Designing a minibinder for a Pseudoalteromonas orphan protein

Our target is an orphan protein from Pseudoalteromonas, or possibly one domain of it. Its site is a sheet of strands bordered by helices and loops, with a hydrophobic patch among polar and charged side chains. Every structure and binding effect here is computed rather than measured.

Target sequence: MLIGAFLLWLPLSGHAHQLKAALSTVVVNETSSELELTHRYYLHDVEHAVAHLFGDEADIFSDRTAQNKFAEYVHAHIRLKQPNGQLLTLRNAGARIHKPFFFVYQQSTLPDDTARLSMQNTVLRDVWCAQVNMVNFKVHNTTRSLHFDGNDDWLSVNLEP

The 63-residue starting binder: SFERLEKILRAEFPPEQAEIMLDYVKENGFDAIFDSDDPDLMELGFQMLVVLYKSGFLDELNQ

A model of the two together, with the target as the first chain:
Amino acid sequence: MLIGAFLLWLPLSGHAHQLKAALSTVVVNETSSELELTHRYYLHDVEHAVAHLFGDEADIFSDRTAQNKFAEYVHAHIRLKQPNGQLLTLRNAGARIHKPFFFVYQQSTLPDDTARLSMQNTVLRDVWCAQVNMVNFKVHNTTRSLHFDGNDDWLSVNLEP
Amino acid sequence: SFERLEKILRAEFPPEQAEIMLDYVKENGFDAIFDSDDPDLMELGFQMLVVLYKSGFLDELNQ
Repeated sequence: MLIGAFLLWLPLSGHAHQLKAALSTVVVNETSSELELTHRYYLHDVEHAVAHLFGDEADIFSDRTAQNKFAEYVHAHIRLKQPNGQLLTLRNAGARIHKPFFFVYQQSTLPDDTARLSMQNTVLRDVWCAQVNMVNFKVHNTTRSLHFDGNDDWLSVNLEP
Repeated sequence: SFERLEKILRAEFPPEQAEIMLDYVKENGFDAIFDSDDPDLMELGFQMLVVLYKSGFLDELNQ
């Protein structure tokens, strides 16, 4: 209770609102042999993006077509490849709204070599040049991070312990 | 390190918020605040991440 509405209303100084940002989490699930990707975007940013990109000005919360268009757009703007340069197939695993975010899910079969992965993430950077896409890779108890800003294209992360 | 995280959060957030974030990270780990179904915790975790990005802490995770 105390963590929630009070903290958001009074003391946050608007750090996230000062930066156009999104967060992705990439989890290595060794039990299922899958990479699991979760992308979250502020719902308000998604509404603006859908209007700008697709001309769909309906309320994103109630417009399943707009939700699906955005999820497909996200899917088309994220790539992941192995050290040998081979692209991973990122499968669309759905989307959902959980205020204040729009979540997009993807999955991929865990590749043979995950010691170093390369990612391209251009989501919303064609809408805002100041967009920063932060990506946290979680392997066991270790977190590694990439952030895509400015003219970033392909970035690599070492996932070995 | 946790000490580095603590220093950053205490500098950038009101004391009460910093304590909540630090207590949550201690008990549940760094990433858990982002995975909460509580919308206020999800927003607080996102604010934390933005601050950590600006401070260069996220780059330190890779070293």

The binder's third helix lays Phe46, Leu49, Val50 and Tyr53 across a patch that includes target Leu19, Leu23 and Met134. The preceding loop and the fourth helix add contacts. Each mutant is built on the running best and compared with it, beginning with this design.

True or false: D40N with L41T costs the binder some predicted binding. True, binding is lost. In the third helix, Asp40 rests on target Gly4 and Leu41 on target Ile3, and neither replacement holds a contact. We cannot apportion the blame, and we keep the starting design.

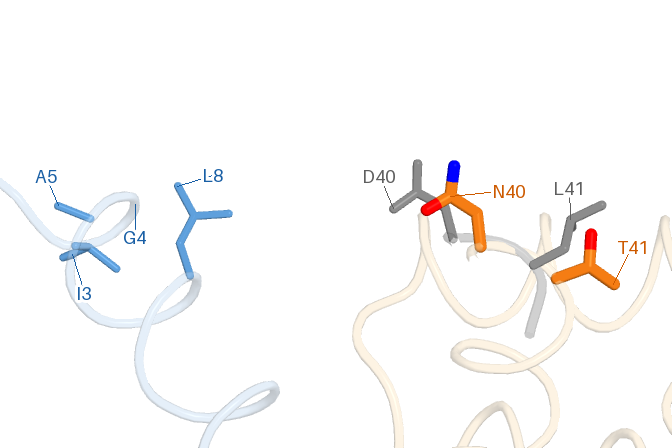
D40N and L41T near target Ile3 and Gly4, with old side chains gray, new ones orange and target residues blue. Each close-up shows one of several predicted models, with close polar atoms joined by dashes; some don't hold up in repeat predictions, and the text doesn't count them.

Say we engineer F13S into a binder loop: gain, loss, or no real change? A large predicted loss. Phe13 has no stable target contact, yet with serine the binder cannot be placed reliably. Perhaps the ring supports the binder's own fold.

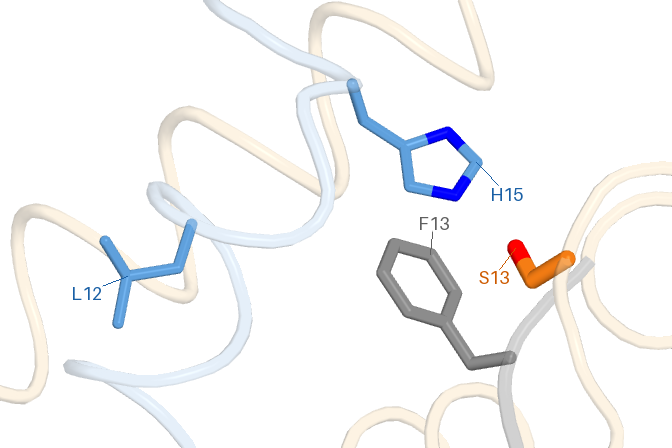
F13S near target Leu12 and His15.

Do F46V and L61S together make a weaker binder? Yes, much weaker in prediction, with no dependable placement. Phe46 lies against target Leu23, Tyr42, Phe101 and Met134, a surface valine probably cannot cover. But Leu61, which meets target Thr143 from the fourth helix, changes too.

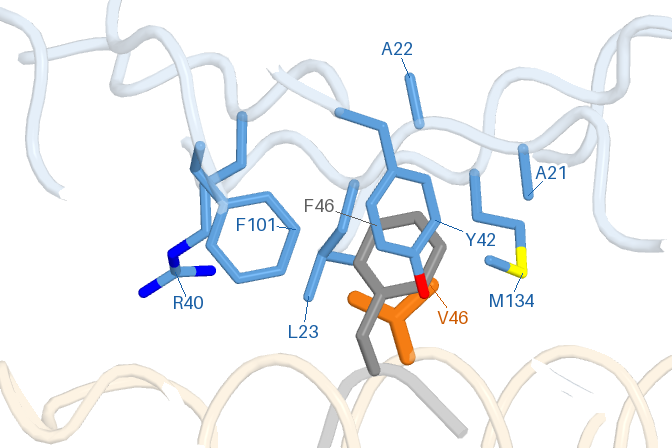
F46V among target Leu23, Tyr42, Phe101 and Met134.

Could you assess whether F13V gives a better or a worse binder? A far worse one, as modelled. Neither side chain holds the target, but binder Asp59 loses its hydrogen bond to target His147, and Leu61 leaves target Thr143. Being hydrophobic is apparently not enough at position 13.

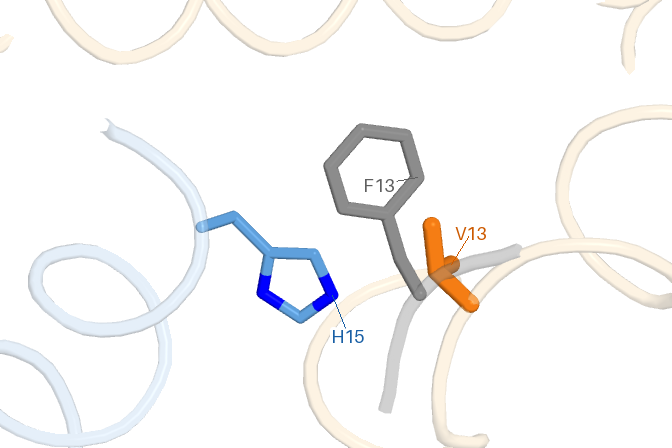
F13V near target His15, with the old binder laid onto the new pose.

Is D40H with K54E predicted to improve on the running best? No, it is a long step backward. Position 40 trades target Gly4 for Leu8, while Glu54 gives up lysine's faint contacts with target His15, Gln18 and Leu19. Both changes alter the third helix's charge, and either could be responsible.

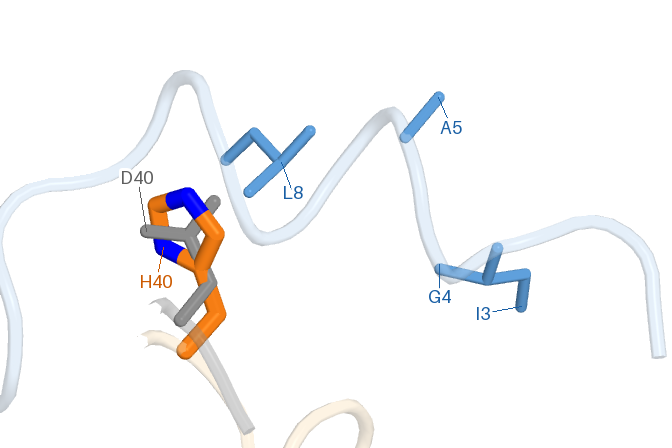
D40H near target Gly4 and Leu8.

How would you tag M42Q with L49M: better, worse or tie? Better, by a wide predicted margin. In the third helix, Met42 leans on target His98, Phe101 and Phe103. Gln42 keeps the Phe101 contact and hydrogen-bonds to target Arg40, while Met49, like leucine, covers target Leu23 and Met134.

Elsewhere, binder Phe30 gains target Thr143, although Phe34 loses its backbone bond to target Arg40. An amide plausibly suits a spot beside arginine, and flexible methionine may fit the hydrophobic patch better. Neither change is tested alone, and both enter the running best.

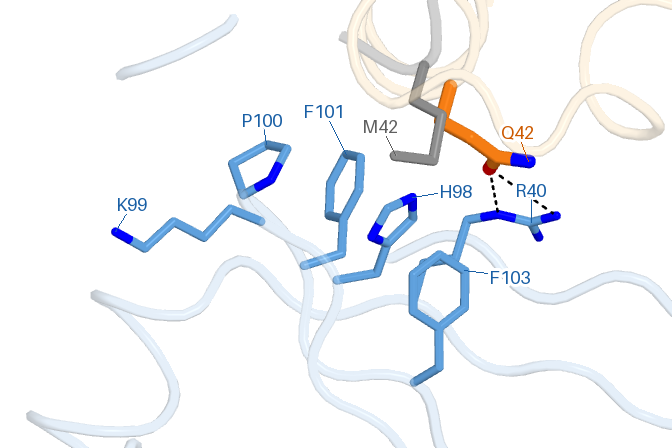
M42Q near target Arg40, His98, Phe101 and Phe103.

True or false: N62L costs predicted binding. True, and heavily. Asn62, in the fourth helix, only grazes the target here, whereas leucine settles against target Thr143, Arg144 and Ser145. Yet binder Gln42 and Asp37 lose hydrogen bonds to target Arg40 and His98, so the local packing may shift the whole binder.

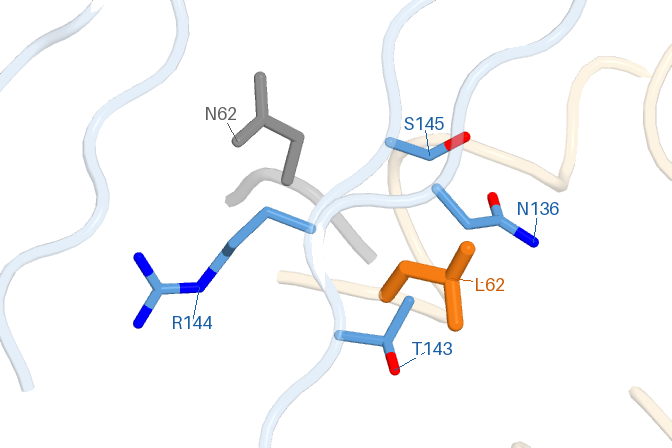
N62L near target Thr143, Arg144 and Ser145, with the old binder laid onto the new pose.

Suppose we introduce L61S alone: gain, loss, or no real change? A predicted loss. Leu61 sits against target Ser145, while serine merely brushes it and Arg144. A small polar side chain probably offers too little packing.

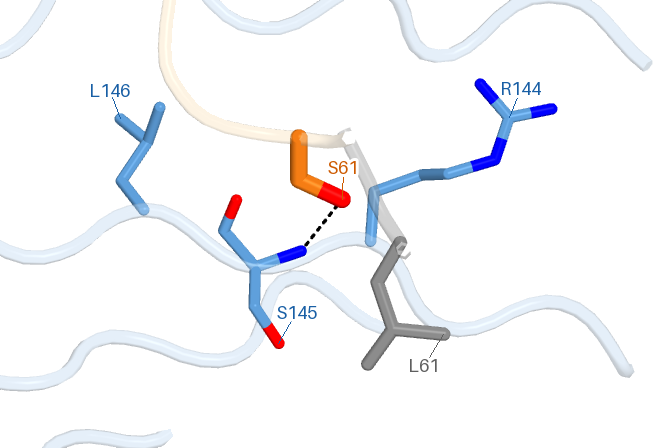
L61S near target Arg144 and Ser145, with the old binder laid onto the new pose.

Does F30I with E43P weaken the binder? Yes, predicted binding is much weaker. In the loop, Ile30 loses phenylalanine's contact with target Thr143. Pro43 still meets target Pro100 and Phe101 but cannot make glutamate's hydrogen bond to target Tyr42. Either loss could matter, and proline may also strain the third helix.

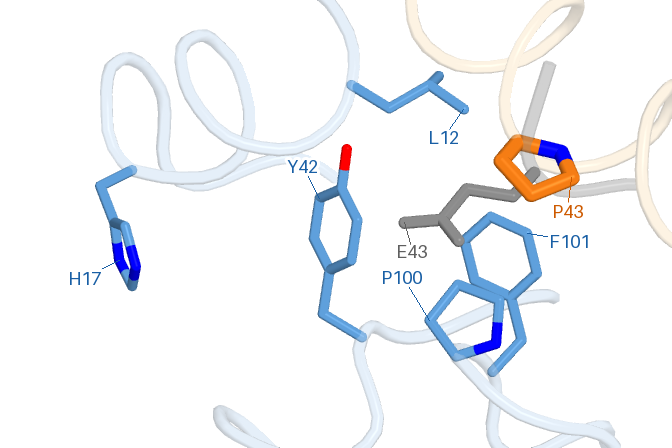
E43P near target Tyr42, Pro100 and Phe101.

Would you judge the D31T mutant a better or a worse binder? Neither; predicted binding stays comparable. This loop position exchanges a hydrogen bond to target Thr143 for packing against target Asn136, suggesting that the bond is replaceable. The running best keeps Asp31.

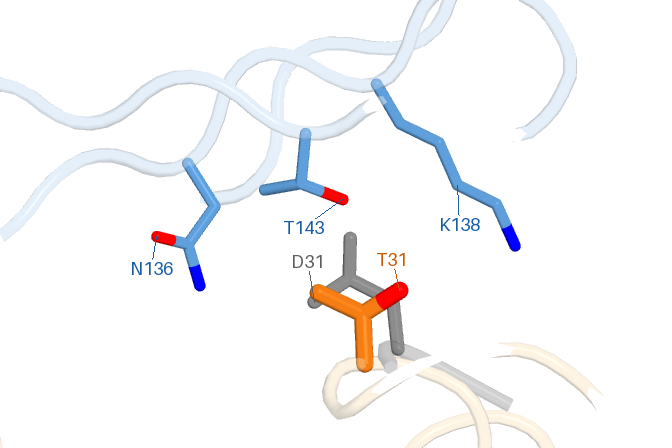
D31T near target Asn136, Lys138 and Thr143.

Should we expect E12W with F13L to improve on the running best? No, it is a large predicted setback. Trp12, in the first helix, skims target Pro11 where glutamate holds nothing, and position 13 still lacks a stable contact. This fits a structural role for Phe13, though tryptophan may share the blame.

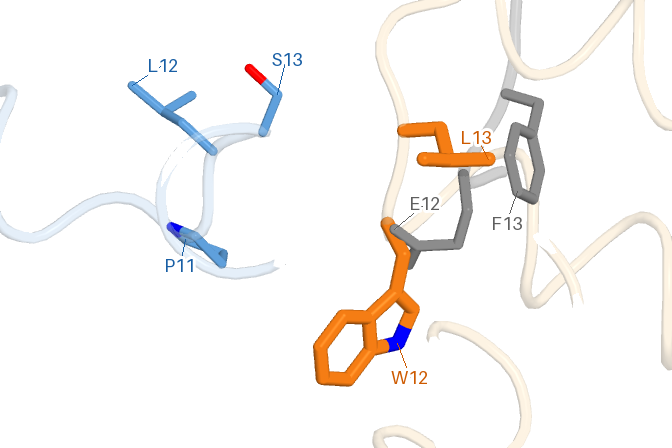
E12W and F13L near target Pro11, Leu12 and Ser13.

Which tag fits L58W: better, worse or tie? Far worse, as computed. Leu58, in the fourth helix, touches target Met134 and Ser145; tryptophan swaps Met134 for His147. Binder Asp59 and Asp37 lose hydrogen bonds to target His147 and His98, so the bulky ring may be displacing the binder.

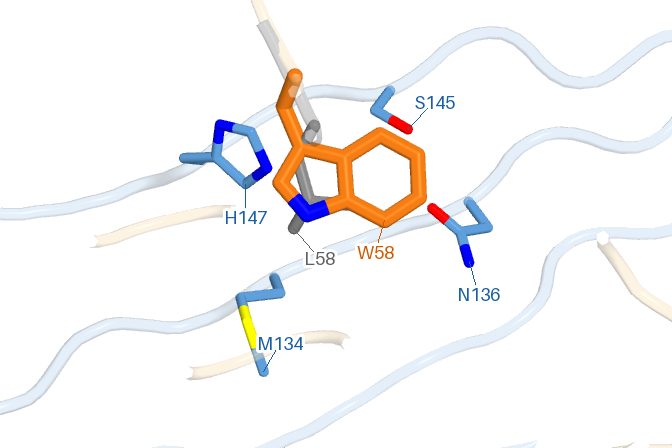
L58W near target Met134, Ser145 and His147.

True or false: F13Y with E43D costs the binder some of its binding. True, and the predicted loss is large. Tyr13 adds only a glancing contact with target Leu12. Asp43 keeps the hydrogen bond to target Tyr42 but, unlike the longer glutamate, misses target Phe101, and binder Asp59 and Leu61 lose their holds on target His147 and Ser145. The shorter reach at position 43 or the extra hydroxyl at position 13 could be at fault.

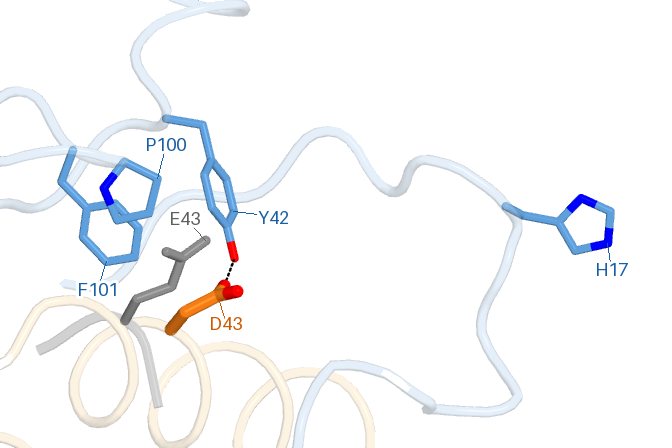
E43D near target Tyr42, Pro100 and Phe101.

Say we build G45F into the third helix: gain, loss, or no real change? A predicted gain, and the change joins the running best. Neither residue makes a lasting target contact, and shifts elsewhere, such as binder Asp31 moving from target Thr143 to Asn141, do not explain the result. Replacing flexible glycine may steady the helix or fill space within the binder.

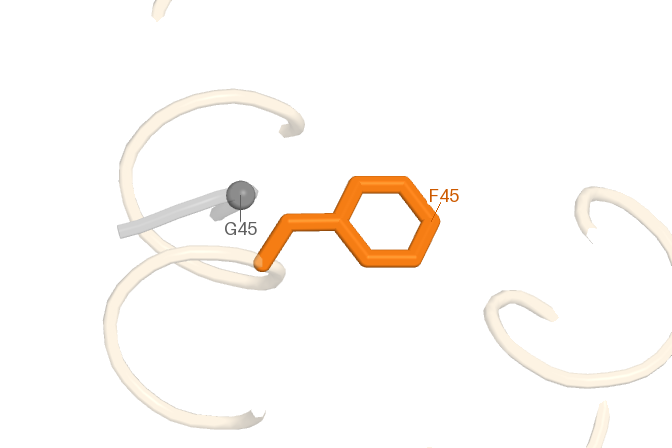
G45F, with no target residue close enough to be drawn.

Does D35P with S36G make this a weaker binder? Yes, it is predicted to be weaker. In the loop, Asp35 forms a salt bridge with target Lys138, which uncharged proline cannot replace, while position 36 has no firm contact before or after. Binder Asp31 and Phe34 also slip off target Asn141 and Arg40, suggesting that the pair reshapes the loop.

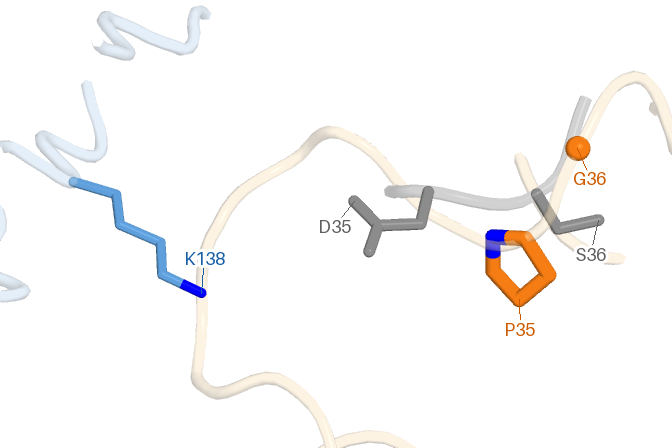
D35P and S36G near target Lys138.

Can you tell whether D35P by itself gives a better or a worse binder? A far worse one, by prediction. The bridge to target Lys138 disappears again, this time along with binder Asp37's salt bridge to target Arg96 and Leu58's contact with target Met134. Since the double mutant suffers less, a flexible glycine next door may partly relieve proline's constraint on the loop.

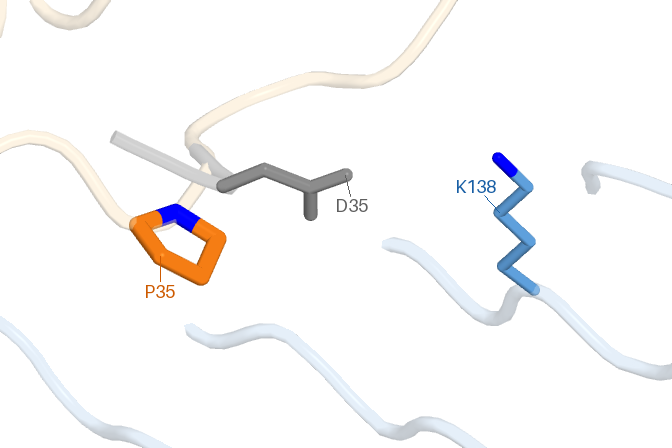
D35P near target Lys138.

Would F30K with D40H be an improvement on the running best? No, predicted binding falls sharply. Lys30 gives up the packing against target Thr143, and His40 loses aspartate's light touch on target Ile3 and Leu7. Both changes make the binder less negative, which may sit poorly with the site's arginines and lysines, but we cannot separate their effects.

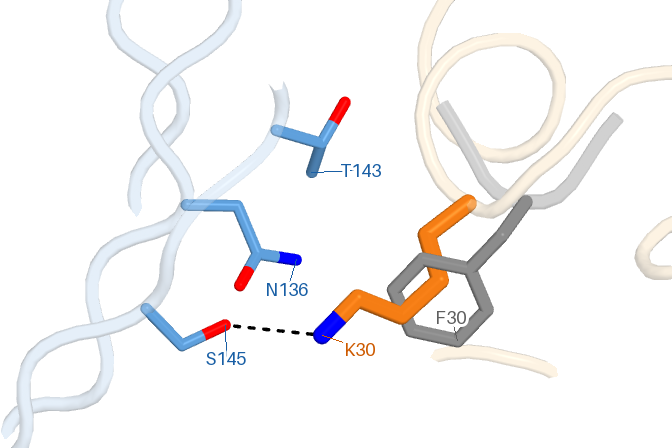
F30K near target Asn136, Thr143 and Ser145.

What tag would you give V51A: better, worse or tie? A predicted tie. Val51, in the third helix, rests on target His15, and the smaller alanine lets go of it. That contact seems to contribute little, and the running best keeps valine.

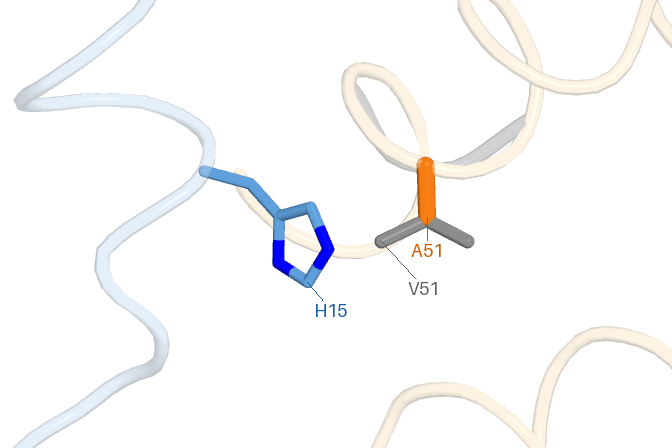
V51A near target His15.

The best design overall carries M42Q, G45F and L49M. It is predicted to bind far better than the starting design, and its interface is modelled with confidence.

Final sequence: SFERLEKILRAEFPPEQAEIMLDYVKENGFDAIFDSDDPDLQELFFQMMVVLYKSGFLDELNQ

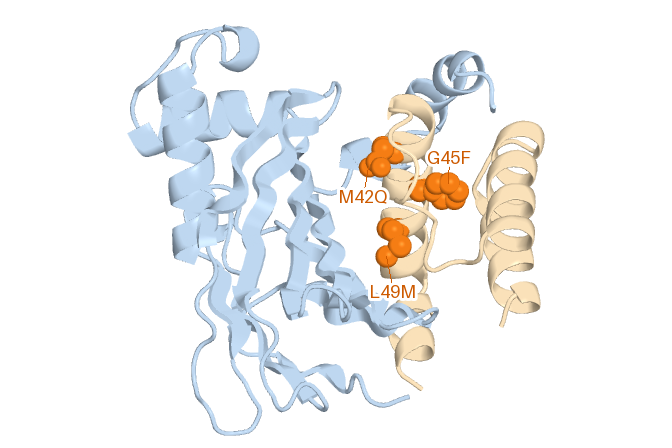
The whole final complex, with the target pale blue, the binder pale orange and the side chains from M42Q, G45F and L49M as orange spheres.

So what does this target want from a binder? The predictions favor a third helix with a largely hydrophobic face: Phe46 spanning target Leu23, Tyr42 and Phe101, Met49 on target Leu23 and Met134, and Val50 and Tyr53 on target Leu19. Beside that face they favor long polar side chains, with Gln42 hydrogen-bonded to target Arg40 and Glu43 to target Tyr42, although these positions change only in double mutants.

In the binder's loop, the favored arrangement puts Phe30 against target Thr143 and the acidic Asp35 and Asp37 opposite target Lys138 and Arg96. The fourth helix does best with leucines at 58 and 61, and with polar Asp59 and Asn62 bonding to target His147 and the backbone of target Ser145. Phenylalanine is also preferred at binder positions 13 and 45, perhaps because it supports the fold.

The predictions tolerate threonine at binder position 31 and alanine at 51. They argue against shrinking Phe13 or Leu61, putting proline at 35, enlarging Leu58 to tryptophan, or trading Asn62 for leucine, whose extra packing comes with lost hydrogen bonds elsewhere.